Side-chain preferences of a nanobody designed against CheY

A helical glutamine, its polar amide set among largely hydrophobic neighbors, marked the site addressed on the chemotaxis protein CheY from Cupriavidus. The binder was a nanobody, and its structures and binding effects were all predicted rather than measured.

Target sequence: MVAVIDDDPTIVESISDLLASVGHATLCFATATALLECPYLDAIACLISDIRMPVINGWQLAAILQQRRPGLQVVLMTAHDPAECGTHALPPDSVRILRKPFEAQQLLSAVEHAIGSRR

Starting nanobody sequence: QVQLVEYGGGSVQAGGYLRLSCVASGSISNIIAMGWYRQAPGKERELVASIVTGDVTNYADSVKGRFTISRDNAKNTVYLQMNSLKPEDTAVYYCAALDIRAAEYNYWGQGTQVTVSS

Co-folded model of the target and the binder:
């Protein structure tokens, strides 16, 4: 199961539809705290999240999840160079960066590689 | 149920430094983030810096490279080291904490004044 976080419901719907087309079930969230409170958190294999979010950004969310769900893989979406996001604390093997704009195949490849790398 | 108390505010000349601290007490087990906000007269309150479990930080662009947030979990304390202070940094600085069940920071300290003179 793949979690998708973005406050834009059209982006969430587009990603959810794309993932469903290749057989991935999705859970959709508008905020990081909604994901963290989710009773199905243990069933999530991969998270797709925007980096720039209010309150808890994508890097911070990945760090929280490393402690709560060490096997969870994260794909962070950014419009900016990842080096310019200003954080270096996250483990590189559990987090991938996907730069906007991206093609459908780039998203699918990132998700399928992340799911294949689970530990 | 969570109390936040700020220390370390004051007056300093431009180019100087201050270190703020925020001590958290009470029912803190659900707190997933702590941070510092500031509010200058006539302006909206803005994020300065925040820190979560795993010590991943976030900074406002205006303070990157000058301010450093850190924490000491044994003391339930979060620090803001403010270097190379500018008059534009003059504001009331608030410590804030985020409960996992909230959509926004929901615990706030009383605020501490920071004044940077030319």
């Amino acid at each position: 199961m793949v979690a998708v976080i973005d406050d834009d419901p059209t982006i969430v719907e587009s990603i959810s539809d794309l993932l469903a087309s290749v057989g991935h079930a999705t859970l959709c969230f508008a905020t990081a705290t909604a994901l963290l409170e989710c009773p199905y958190l243990d069933a999530i294999a991969c998270l797709i999240s925007d980096i720039r979010m209010p309150v808890i950004n994508g890097w911070q969310l990945a760090a929280i999840l490393q402690q709560r769900r060490p096997g969870l893989q994260v794909v962070l979406m950014t419009a900016h160079d990842p080096a310019e996001c200003g954080t270096h604390a996250l483990p590189p093997d559990s987090v991938r960066i996907l730069r906007k704009p991206f093609e459908a195949q780039q998203l699918l490849s990132a998700v399928e590689h992340a799911i294949g790398s689970r530990r | 149920q969570v109390q936040l108390v700020e220390y370390g505010g004051g007056s300093v000349q431009a180019g100087g430094y201050l270190r703020l601290s925020c001590v958290a007490s009470g029912s803190i087990s659900n707190i997933i983030a702590m941070g510092w906000y500031r509010q200058a007269p006539g302006k909206e309150r803005e994020l300065v810096a925040s820190i979560v479990t795993g010590d991943v930080t976030n900074y406002a662009d205006s303070v990157k490279g000058r301010f450093t947030i850190s924490r000491d979990n044994a003391k339930n304390t979060v620090y803001l080291q403010m270097n190379s202070l500018k008059p534009e940094d003059t504001a009331v600085y608030y410590c804030a904490a985020l409960d996992i069940r909230a959509a926004e920071y929901n615990y706030w300290g009383q605020g501490t004044q920071v004044t940077v003179s030319s």

Numbering ran sequentially along each chain, without an antibody scheme. The glutamine, target Q60, initially formed a hydrogen bond with S50 of the binder's CDR2, while CDR3 lay against target T33, L36, E37, V55 and I56. Each mutant was made from, and compared with, the best binder so far, termed the working design.

Editing I to L at position 100 gave a predicted loss of binding. This CDR3 isoleucine had rested on target L36, and leucine kept that contact while also reaching target R68. The contacts did not explain the loss.

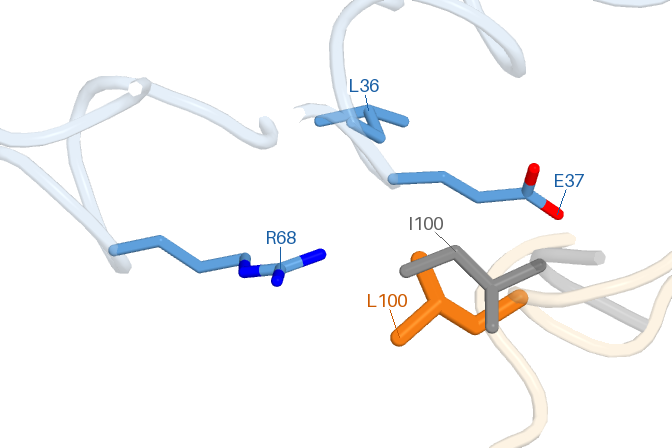
I to L at position 100, with the old side chain in gray, the new in orange, and target L36, E37 and R68 in blue. These views use one predicted model apiece and draw its polar contacts as dashes; the text follows the consensus of the predictions, so the two can differ.

Modelling of V to R at position 52 placed it far below the working design. The CDR2 valine had packed against target Q60 and I64, whereas the mutant could not be placed reliably. A long, charged side chain probably suited this close, partly hydrophobic spot poorly.

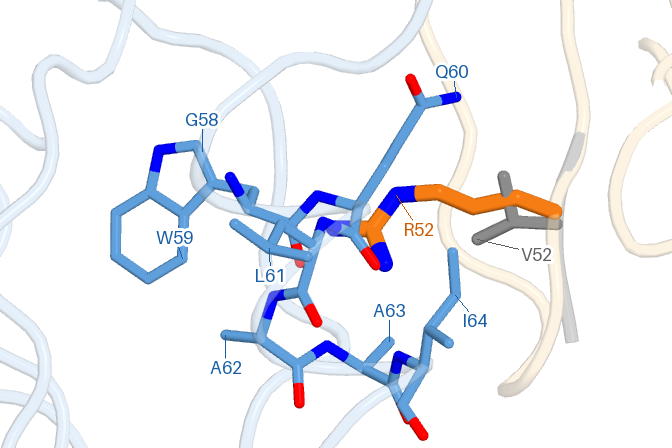
V to R at position 52, overlaid on the earlier pose near target Q60 and I64.

Under I to W at position 51, the predicted interface became far weaker. The isoleucine, also in CDR2, had only grazed target Q60, yet no dependable complex emerged. The bulky ring may have disturbed the nanobody's own packing.

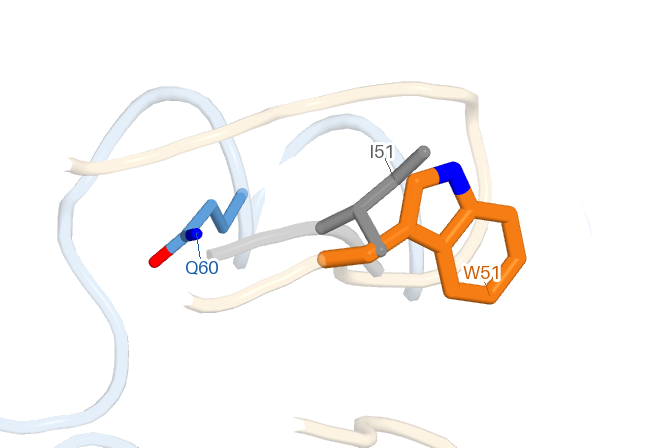
I to W at position 51, beside target Q60.

The edit of S to E at position 50 led to a large loss of predicted affinity. Serine had hydrogen-bonded to target Q60, and with glutamate the binding mode was uncertain, perhaps because the longer side chain did not fit.

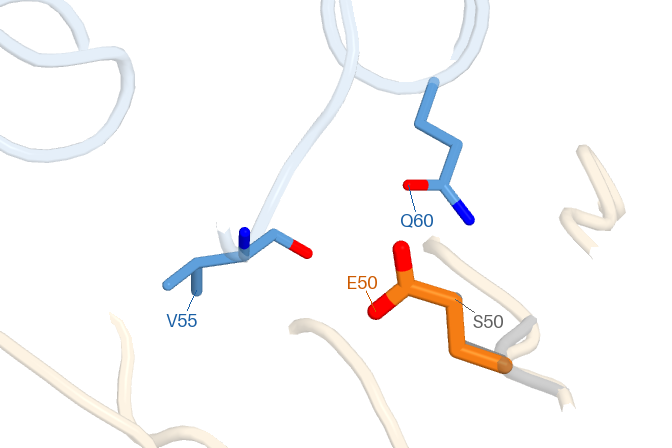
S to E at position 50, overlaid on the earlier pose near target V55 and Q60.

With R to P at position 101, the modelled interaction was essentially unaffected. Arginine had lain against target E37, which proline scarcely reached. Elsewhere in CDR3, I100 gained contact with target R68, the A103 backbone hydrogen-bonded to target T33, and L98 left target V55. These shifts may have offset one another, and the edit was not kept.

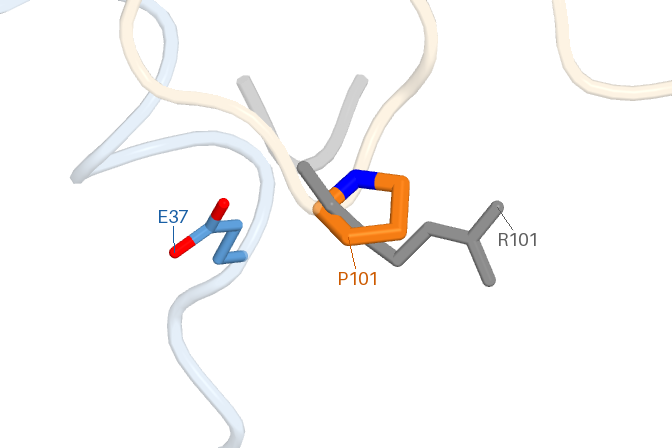
R to P at position 101, beside target E37.

For S to Q at position 50, the computed verdict was strongly unfavorable. Glutamine could in principle have replaced serine's hydrogen bond to target Q60, but no credible arrangement was found. Since it fared like glutamate, size seemed a likelier obstacle than charge.

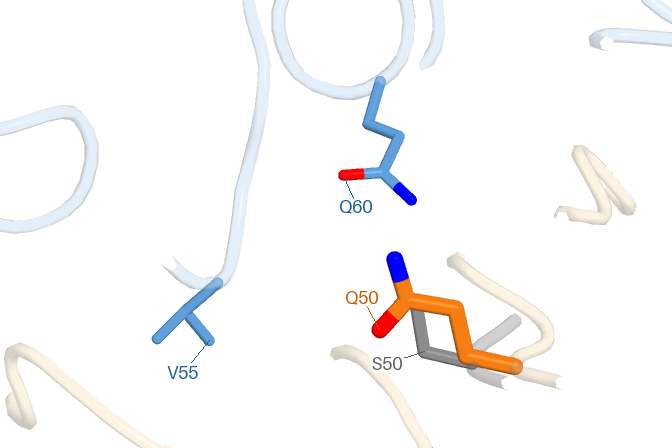
S to Q at position 50, near target V55 and Q60.

When the binder took on G to A at position 54 and R to H at position 101, predicted binding improved. In CDR2, glycine had only brushed target Q67 and A89, whereas alanine settled against target A63 and Q67. Histidine preserved the packing on target E37 and added a hydrogen bond to it. The extra methyl group, the new bond or both could have been responsible, and the two edits were carried forward together.

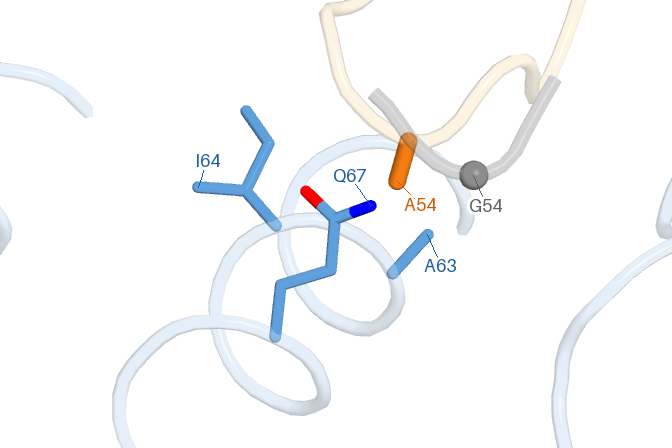
G to A at position 54, near target A63, I64 and Q67.

Prediction put S to P at position 50, combined with Y to N at position 105, far below the working design. Serine had bonded to target Q60 and the CDR3 tyrosine had covered target V55, but the mutant had no trustworthy placement. Removing either the serine hydroxyl or the aromatic ring could have contributed.

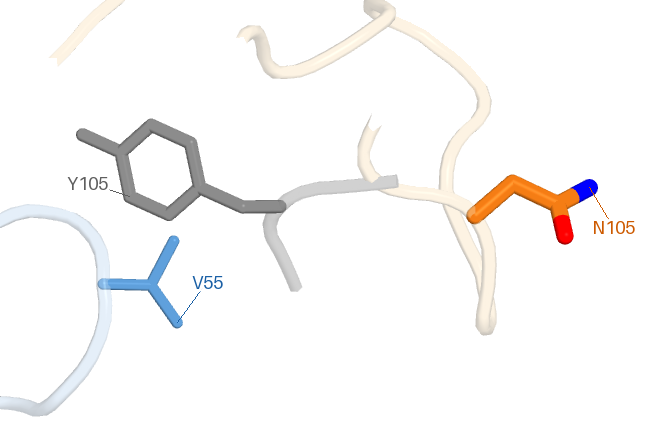
Y to N at position 105, overlaid on the earlier pose beside target V55.

Under T to S at position 53 and V to L at position 56, the modelled interface became much weaker. Threonine had lightly touched target I64 and Q67, while valine had nestled against target W59, Q60 and A63, with a backbone hydrogen bond to Q60. The new contacts could not be assigned with confidence. Leucine may have crowded the helix, although neither CDR2 edit was tested alone.

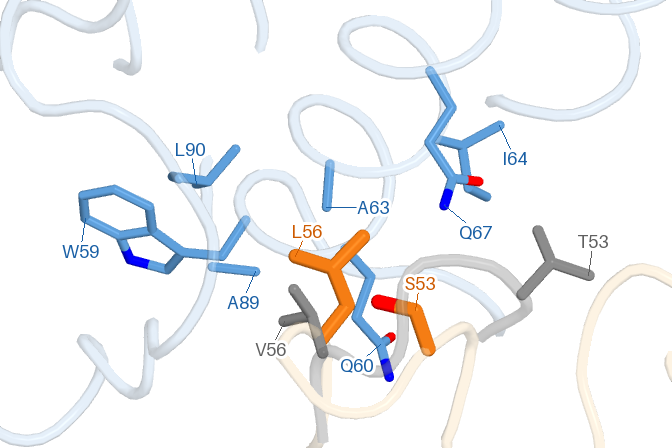
T to S at position 53 and V to L at position 56, overlaid on the earlier pose near target W59, Q60, A63, I64 and Q67.

The edit of Y to F at position 105 left predicted affinity about level and was not adopted. Both rings leaned on target V55, suggesting that the hydroxyl added little.

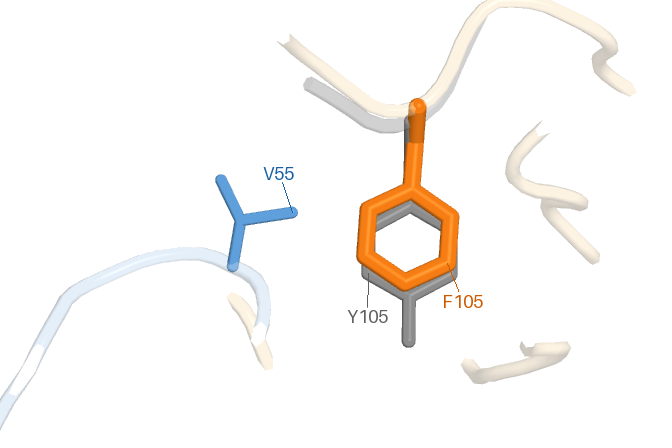
Y to F at position 105, beside target V55.

With I to Y at position 51, the computed interaction suffered severely. Isoleucine's contact with target Q60 had been marginal, yet tyrosine, like tryptophan, left the complex undefined. This supported the inference that a large ring here distorted CDR2.

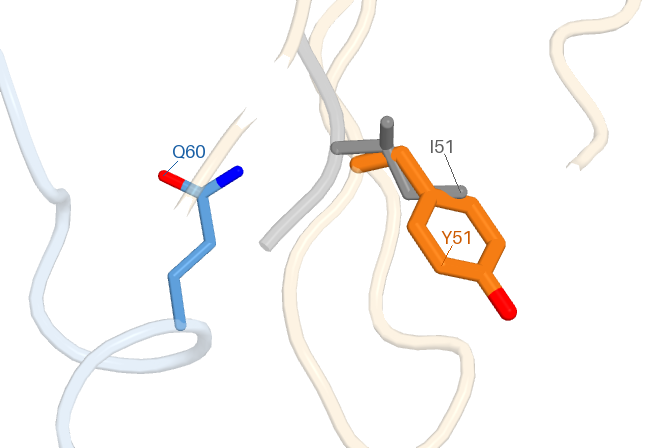
I to Y at position 51, beside target Q60.

For T to G at position 53, the prediction was strongly unfavorable. No reliable pose remained, a result that threonine's faint contacts with target I64 and Q67 did not account for. Glycine may have made the loop too flexible.

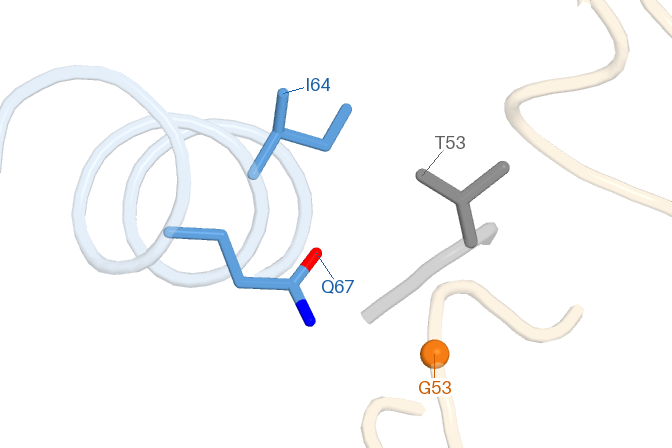
T to G at position 53, near target I64 and Q67.

Introducing T to E at position 53 brought an improvement in predicted binding. Where threonine had hardly met the helix, glutamate lay along target I64 and formed a salt bridge with target R68. Its length and negative charge plausibly suited a hydrophobic patch bordered by a basic residue, and the edit joined the working design.

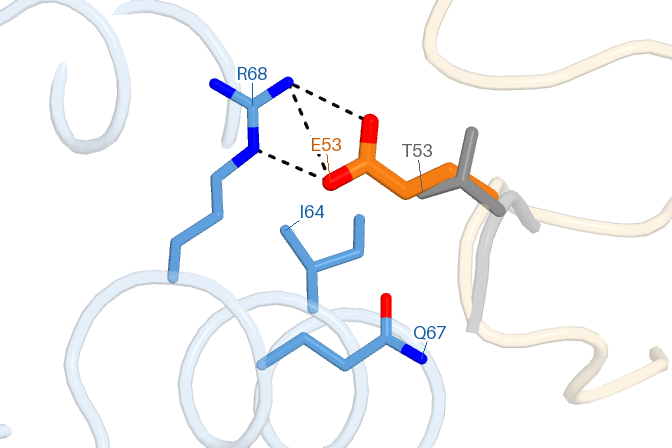
T to E at position 53, near target I64, Q67 and R68.

Modelling ranked V to P at position 52, together with I to L at position 100, below the working design. Proline retained valine's contacts with target Q60 and I64, and leucine added target E37 to L36. Binder A54 shifted from target Q67 to I64, and binder I32, in CDR1, lost target I56. The leucine edit had been unfavorable alone, so proline's share was unclear.

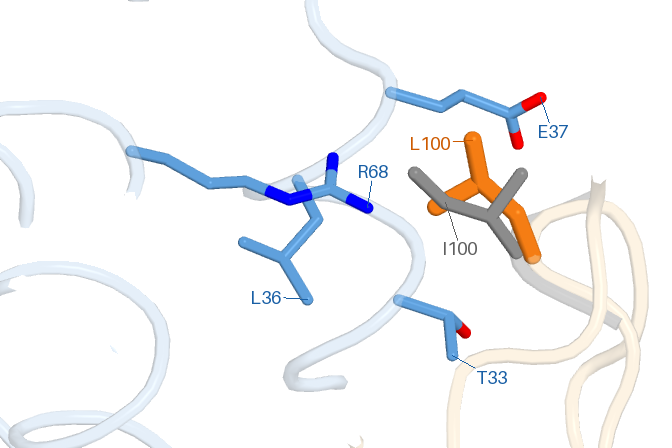
I to L at position 100, near target T33, L36, E37 and R68.

Under V to A at position 52, the predicted interface weakened. Alanine still met target Q60 but no longer reached I64. Binder I32 moved from target I56 to I64, and binder A54 lost its packing on target A63 and Q67. Valine had apparently filled a space that also kept its neighbors seated.

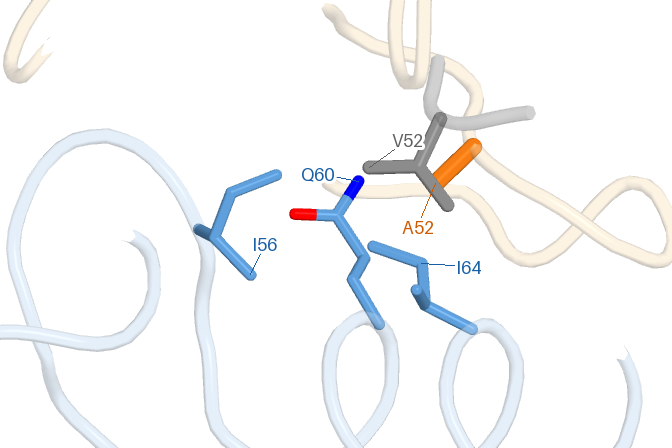
V to A at position 52, near target I56, Q60 and I64.

The edit of Y to F at position 105, repeated with binder E53 present, gave approximate parity in predicted affinity. Contact with target V55 again survived without the hydroxyl, and tyrosine was retained.

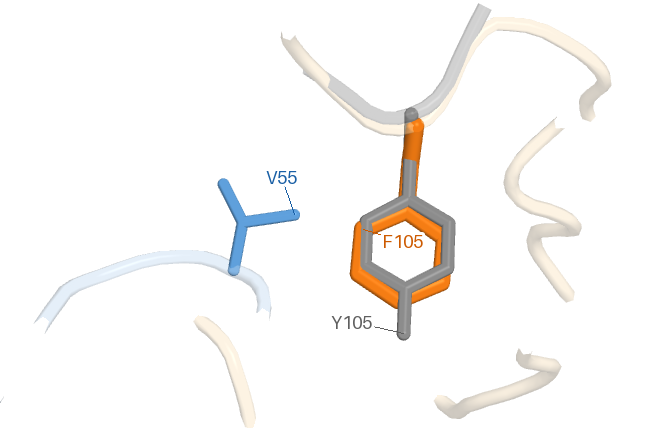
Y to F at position 105, with target V55.

With D to N at position 99 and A to F at position 103, the modelled interaction suffered. Both CDR3 positions stayed peripheral: asparagine skimmed target T33 as aspartate had, and phenylalanine merely added target A34 to glancing contacts with T31, T33 and V55. Binder L98 lost its packing on target T33, a possible cause that could not be traced to either edit.

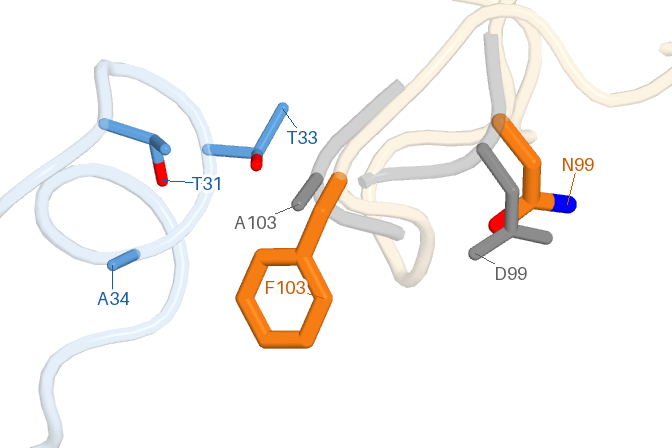
D to N at position 99 and A to F at position 103, near target T31, T33 and A34.

The best design therefore carried T to E at position 53, G to A at position 54 and R to H at position 101. It was predicted to bind far better than the starting nanobody, with moderate confidence in its interface.

Final nanobody sequence: QVQLVEYGGGSVQAGGYLRLSCVASGSISNIIAMGWYRQAPGKERELVASIVEADVTNYADSVKGRFTISRDNAKNTVYLQMNSLKPEDTAVYYCAALDIHAAEYNYWGQGTQVTVSS

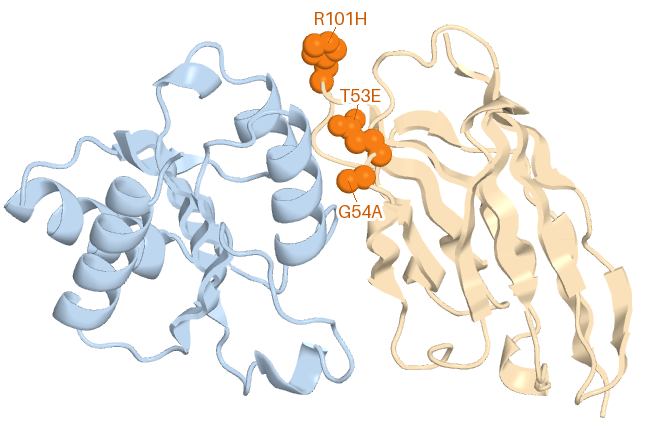
The final complex, with the target in pale blue, the binder in pale orange and the side chains that differ from the start as orange spheres.

Overall, the predictions favored a CDR2 fitted closely to the target helix bearing Q60. This meant a small hydrogen-bonding serine at binder position 50, compact valines at 52 and 56, and a glutamate at 53 reaching across target I64 to R68. Alanine at 54 and histidine at 101, the latter bonded to target E37, were supported as a pair. Hydrophobic binder residues I32, L98 and I100 covered target V55, I56 and L36, the binder A102 backbone bonded to target T33, and either tyrosine or phenylalanine served at 105. The predictions disfavored longer side chains at 50, large aromatics at 51, arginine or alanine at 52, glycine at 53 and leucine at 100.